# Side-chain swaps in a nanobody against UPF0250 protein MOY_02974

The starting design is a nanobody (VHH) that sits across a helical face of UPF0250 protein MOY_02974 and reaches a neighbouring strand with CDR3. All structures and binding changes here are computed, and none has been checked by experiment.

Target: MKKDAKKGLRDLRQPAAPPTPKITFPCDYSLKVVGDAAEDFAACVCQVIHRHAPGFDESLIQVVDSRNGRFQSVRIVIKATGEQQLSQLFDALKATGRVHMVV

Starting nanobody: EVQLVESGGGLVQPGGSLRLSCAASGFTSKAYFESWVRQAPGKGLEWIGRIFHDGDTYYNPSLESLVTISRDNSKNTLYLQMNSLRAEDTATYYCARVDLNRPRRSGPVKLYWGQGTTVTVSS

Backbone model:
């Protein structure tokens, strides 16, 4: 949990994970989109993000291959404007059929 | 040996129009996007808009009514059309490009910048 909010700290002694803080919009939102590595995977992912969350910082895009080259992640920071936008974005990424995970 | 070269800047009167060009050379990727960004004197960078290789565009909402981004793919040239120019539009204008179709698939994307072209709107 990052310290910079004026909300109080949660007690972390319990065996279950603490509740996730609510996101306040608009905000910078980091995404990691993982799929099978391909020459056009980053283009596929970035174009979906462009359509649903076009307010991203181009200088922060990274493409990272897994150690054996089988998988690839696209890491990007977007300007998230609402939960509906994020839900639509995640659905669109999965609808490509090429995305295994969005973190 | 990739290169982006902006041109078309200069002095223009308020209310006027200007089209900037950004000629790209040496790029081989077929999947990319390009952006226009400006920096007014003493200010930070302001993003203007973005175009994908297929023509899909998005604009900064505060500038959307004033600008149009387009490409001529046969000349590999990006354009920024600006209308109804005002003194606050005085800035250095840069084009930028990200190639997305990468043979190696590893490492950060390359963000390429042009050298900029200066637009002065003088009343």
């Amino acid at each position: 949990m990052k310290k910079d909010a004026k909300k109080g700290l949660r007690d972390l002694r319990q065996p279950a994970a603490p509740p996730t803080p609510k996101i306040t919009f608009p905000c910078d939102y980091s995404l990691k989109v993982v799929g099978d590595a391909a020459e056009d995977f980053a283009a596929c992912v970035c174009q979906v993000i462009h359509r649903h969350a076009p307010g991203f910082d181009e200088s922060l895009i990274q493409v990272v291959d897994s150690r054996n080259g089988r998988f690839q992640s696209v890491r990007i920071v977007i300007k998230a404007t609402g939960e509906q936008q994020l839900s639509q974005l995640f659905d669109a990424l999965k609808a490509t059929g090429r995305v295994h995970m969005v973190v | 040996e990739v290169q982006l070269v902006e041109s078309g800047g200069g002095l223009v009167q308020p209310g006027g129009s200007l089209r900037l060009s950004c000629a790209a050379s040496g790029f081989t990727s077929k999947a990319y996007f390009e952006s226009w960004v400006r920096q007014a004197p003493g200010k930070g960078l302001e993003w203007i808009g973005r175009i994908f290789h297929d023509g899909d565009t998005y604009y900064n909402p505060s500038l959307e009514s004033l600008v149009t981004i387009s490409r001529d793919n046969s000349k590999n040239t990006l354009y920024l059309q600006m209308n109804s120019l005002r003194a606050e539009d005085t800035a250095t204008y840069y084009c930028a490009r990200v190639d997305l179709n990468r043979p190696r698939r590893s490492g950060p994307v390359k963000l390429y910048w042009g050298q900029g072209t200066t637009v002065t709107v003088s009343s």

Numbering is sequential along each chain, with no antibody scheme. The binder's F33, S35 and R50 gather around target E58. Its F52, D54 and D56 face the target helix carrying C46, Q47, H50 and R51, while CDR3 spans from the area around target A43 to target V63 and D65.

## R50N

Swapping CDR2 arginine for asparagine is predicted to weaken binding greatly. R50 forms a salt bridge with target E58, hydrogen-bonds to the target backbone at P54 and F56, and lies against target H50. The candidate has no reliable pose, plausibly because a short, neutral side chain cannot span these partners.

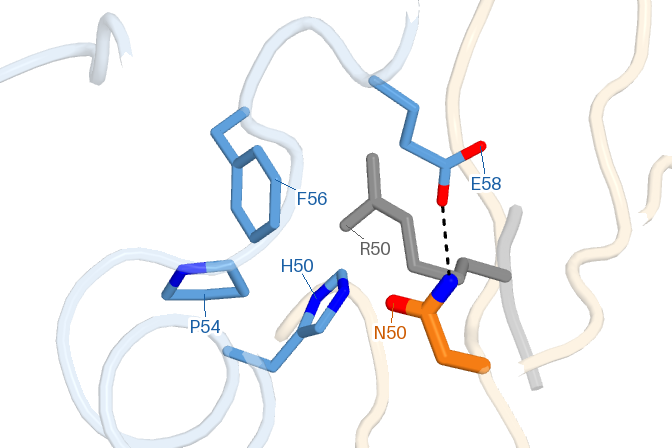
R50N beside target H50, P54, F56 and E58, with the old side chain gray, the new one orange and the target's residues blue. Dashes in these pictures mark polar contacts in a single prediction; only those that persist from model to model count as bonds in the text.

## R50Y/S106T

This candidate is a far poorer predicted binder than the start and cannot be placed with confidence. Tyrosine lacks arginine's charge for target E58. S106 in CDR3 bonds to target D65 through its backbone, which threonine could in principle preserve, so suspicion falls mainly on position 50.

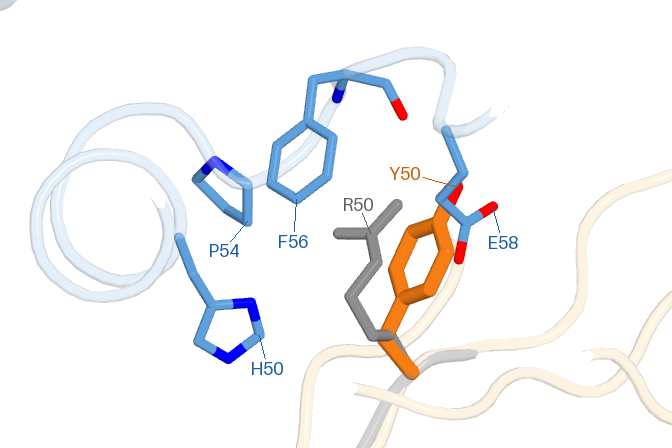
R50Y, laid onto the earlier pose, with target H50, P54, F56 and E58.

## V109W/L111S

These CDR3 swaps are far inferior to the start by the score. V109 normally rests on target I61, and L111 on target E58 and S59. Tryptophan may crowd one site while serine underfills the other, but no dependable pose emerges and their effects cannot be separated.

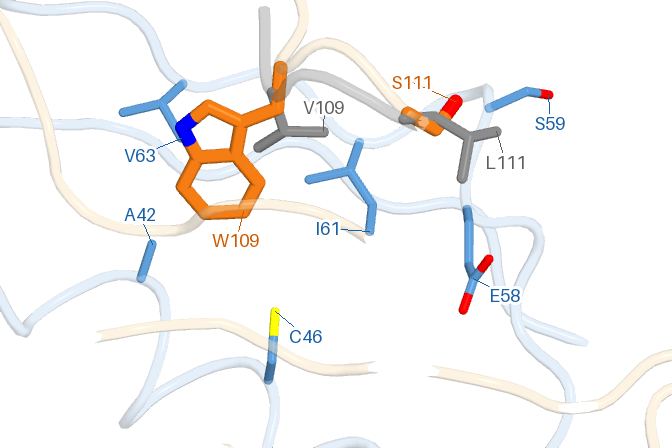
V109W/L111S with target A42, C46, E58, S59, I61 and V63.

## Y58F

Removing this CDR2 hydroxyl is predicted to strengthen binding over the start. The pose shifts, and the ring leaves target P54 for target H50 and R51. Framework W47 gains contact with target H50 and P54, and binder R102 with target E39, although binder D56 leaves H50. The less polar ring may settle more easily against the helix. Y58F becomes the running best.

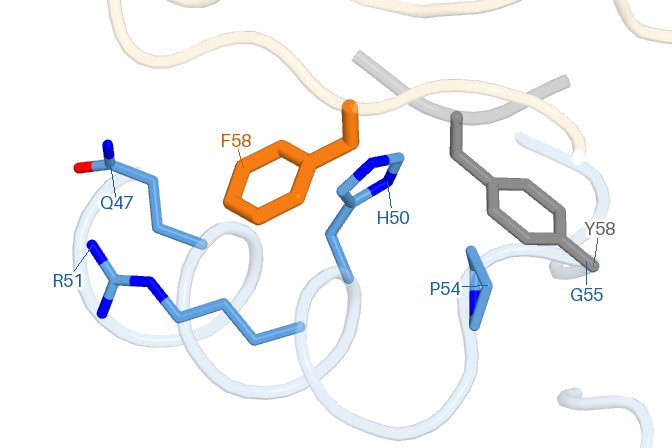
Y58F with target Q47, H50, R51, P54 and G55.

## F33L

With leucine at this CDR1 position, predicted affinity is much lower than for the running best. F33 nestles against target F56, E58 and I61. Leucine is also hydrophobic, yet yields no trustworthy pose, suggesting that the ring's size and flat shape matter.

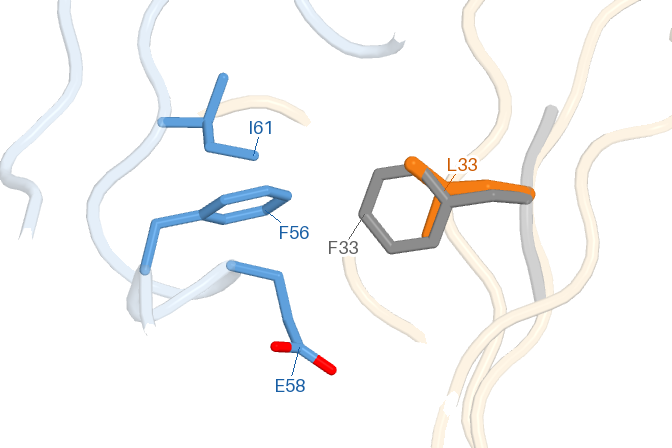
F33L, laid onto the earlier pose, with target F56, E58 and I61.

## F33S/S106V

This pair is inferior to the running best by the score. S33 trades the ring's packing for a hydrogen bond to target E58. V106 still touches target V64 but drops serine's bond to the target D65 backbone. The pose shifts, adding some contacts elsewhere while costing binder S35 its bond to E58 and binder W47 its packing. Serine's new bond might explain why the penalty is smaller than for F33L, though the second swap clouds that comparison.

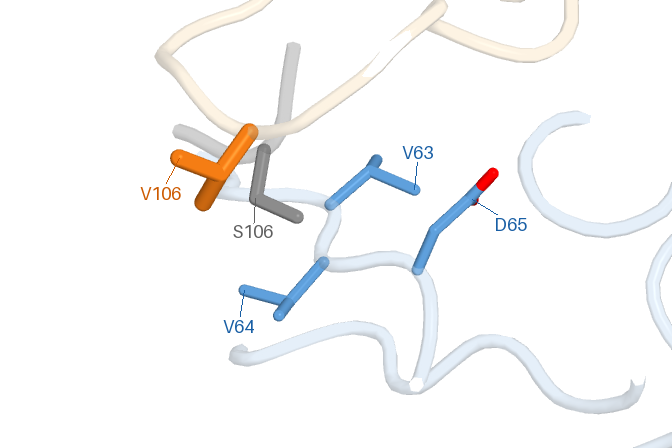
S106V with target V63, V64 and D65.

## F58Y/R102Y

Together these swaps give a poorer predicted binder than the running best. R102 in CDR3 makes a salt bridge with target D65, bonds to the target G69 backbone and touches target A38, E39 and Q72. Y102 finds no lasting partner. In the shifted pose, Y58 meets target H50, P54 and G55, and binder W47 loses its packing. Both swaps may contribute, since one undoes Y58F and the other removes a complementary charge.

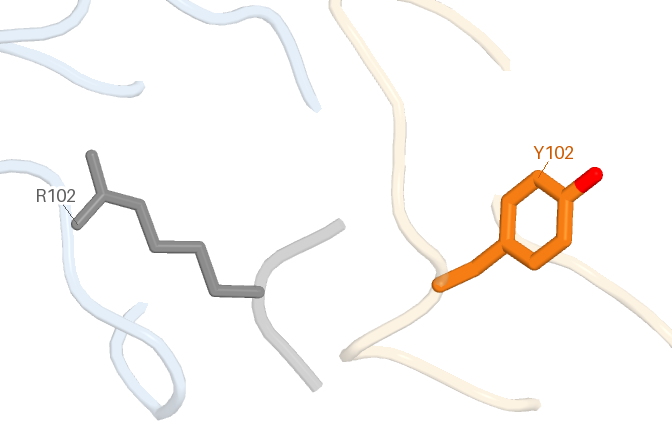
R102Y, with the old binder laid onto the new pose and no target residue near enough to draw.

## R50F

Phenylalanine at position 50 is predicted to be very harmful to the running best, and the binding mode becomes uncertain. A ring offers bulk, but it cannot pair with target E58 or donate hydrogen bonds to the target backbone. Alongside R50N, this suggests that neither size nor polarity alone replaces arginine.

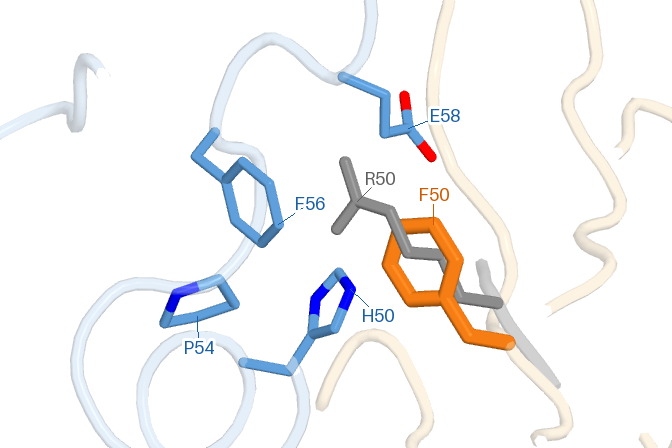
R50F with target H50, P54, F56 and E58.

## F52L/S106Y

Predicted affinity falls far below the running best with this pair. F52 covers target C46, Q47 and H50, while S106 sits by target V64 and D65. Leucine may cover too little helix, or tyrosine may crowd the strand. Without a credible pose, both remain guesses.

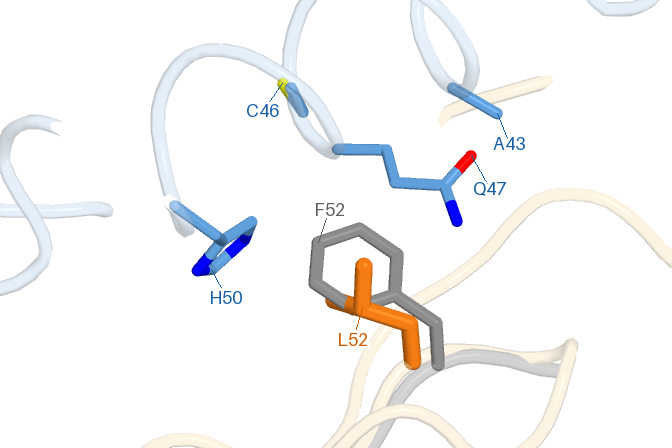
F52L with target A43, C46, Q47 and H50.

## R50L/P108Q

This candidate is far inferior to the running best by the score, and its placement is unresolved. Leucine cannot reproduce arginine's polar bonds. P108 only grazes target I61 and Q62, although replacing a proline could also loosen CDR3.

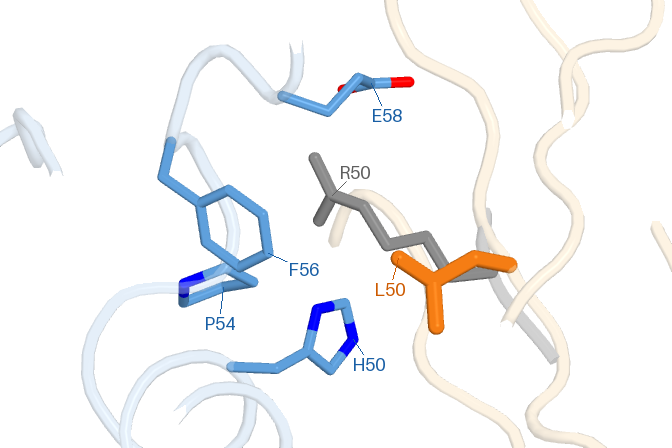
R50L, laid onto the earlier pose, with target H50, P54, F56 and E58.

## V98I

This conservative CDR3 swap is predicted to weaken binding sharply relative to the running best. V98 hardly reaches target E58, so its contacts do not explain the result or the lack of a reliable pose. Space at the loop's base may be tight.

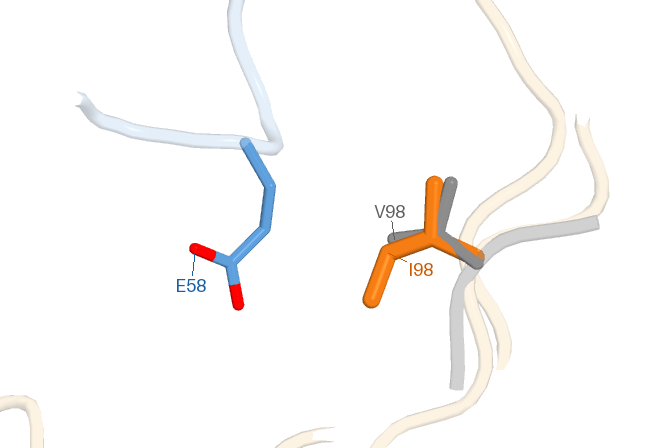
V98I with target E58.

## F52N/G107T

The pair makes a much poorer predicted binder than the running best, with no convincing pose. Asparagine removes the aromatic surface facing the target helix. G107 forms a backbone-to-backbone hydrogen bond with target V63, and branched threonine might disturb that geometry. Either swap could be responsible.

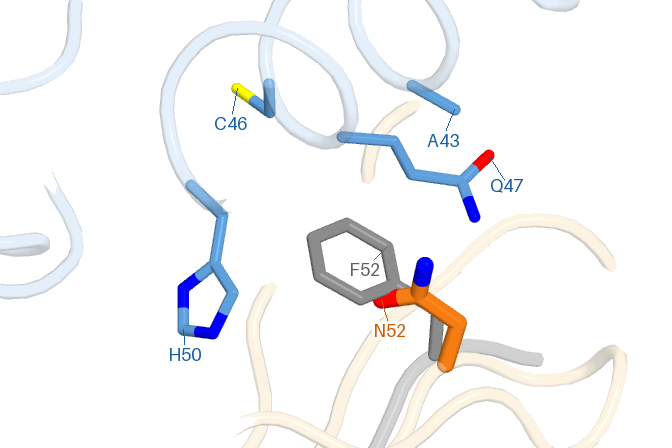
F52N, laid onto the earlier pose, with target A43, C46, Q47 and H50.

## F58H/N101S

This candidate is superior to the running best by the score. H58 keeps the ring's contacts with target H50 and R51 and adds target P54. S101, like the asparagine before it, only brushes target E39, but neighbouring R102 now hydrogen-bonds to E39 through its backbone. Binder W47 loses target H50, and binder L100 loses target A42. The gain could reflect ring fit or a CDR3 adjustment, and both swaps carry forward.

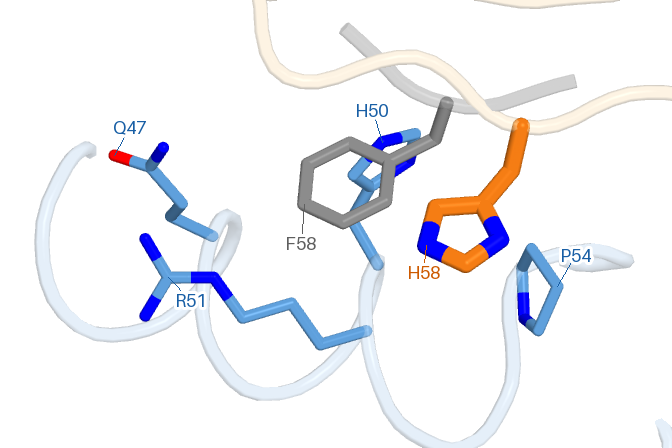
F58H with target Q47, H50, R51 and P54.

## D56S

Serine at this CDR2 position is predicted to be harmful to the new running best. D56 forms a salt bridge with target R51, whereas S56 merely skims target Q47 and H50. Losing the charge pair is the likely cost.

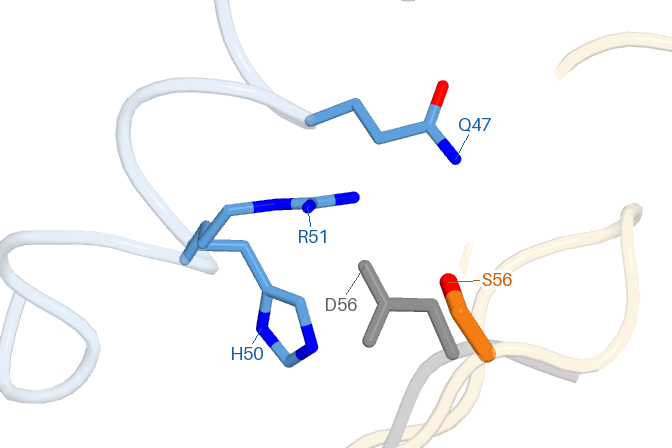
D56S with target Q47, H50 and R51.

## R50L/P108S

Predicted affinity is much lower with these swaps than for the running best. L50 still touches target H50, but the salt bridge to target E58 and the bonds to the target backbone disappear. Binder F33 also loses target F56. S108 remains as peripheral as proline, so the contacts point toward position 50 without isolating it.

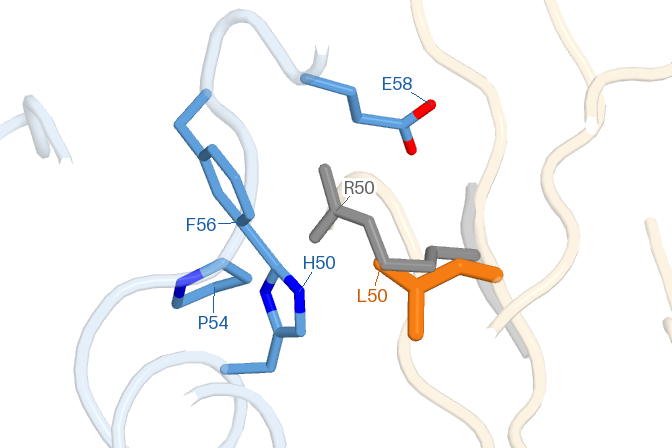
R50L with target H50, P54, F56 and E58.

## A31M/L100F

Enlarging these side chains is predicted to strengthen binding over the running best. In CDR1, A31 scarcely reaches target A43, while M31 lies across target E39, D40 and A43. In CDR3, F100 keeps leucine's contacts with target A43 and C46 and adds A42. Binder V98 and L111 gain packing against target E58, although binder R50 loses its own packing there, keeping the salt bridge, and R102 gives up its backbone bonds to target E39. Fuller coverage of this end of the helix probably outweighs those losses. Neither swap is tested alone, and both are kept.

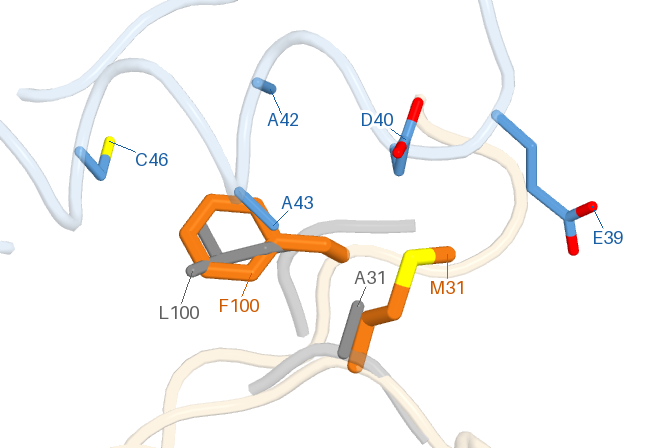
A31M/L100F with target E39, D40, A42, A43 and C46.

## The resulting design and what the target favors

The overall best is A31M/Y58H/L100F/N101S, a far better predicted binder than the start, with a confidently modelled interface.

Final nanobody: EVQLVESGGGLVQPGGSLRLSCAASGFTSKMYFESWVRQAPGKGLEWIGRIFHDGDTHYNPSLESLVTISRDNSKNTLYLQMNSLRAEDTATYYCARVDFSRPRRSGPVKLYWGQGTTVTVSS

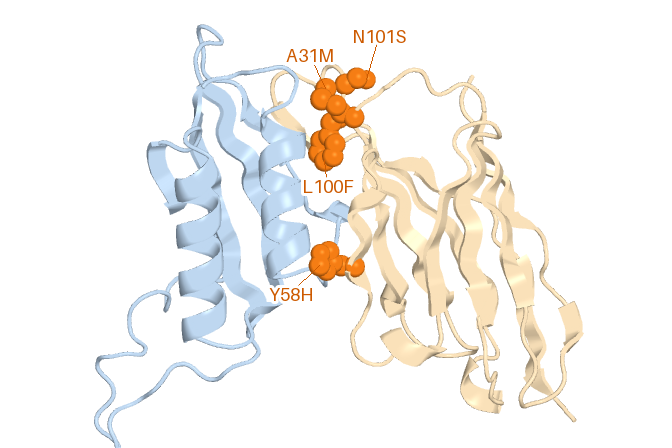
The final complex, with the target pale blue, the binder pale orange and side chains that differ from the start as orange spheres.

The predictions favor arginine at binder position 50, where it reaches both target E58 and the nearby backbone. They favor phenylalanine at 33 against target F56 and I61, and aspartate at 56 opposite target R51. Keeping binder F52 over the helix also looks preferable, although that evidence comes only from paired swaps.

Around this core, the models prefer phenylalanine to tyrosine at binder position 58, and histidine paired with S101 fares better still. M31 and F100 together supply broader coverage around target A43. Along the target's I61 to V63 stretch, binder G107 and V109 make backbone hydrogen bonds that seem worth preserving.

The predictions argue against neutralizing the binder's R50 or D56, shrinking its rings at 33 and 52, enlarging V98 even to isoleucine, or combining a bulky residue at 109 with a small polar one at 111.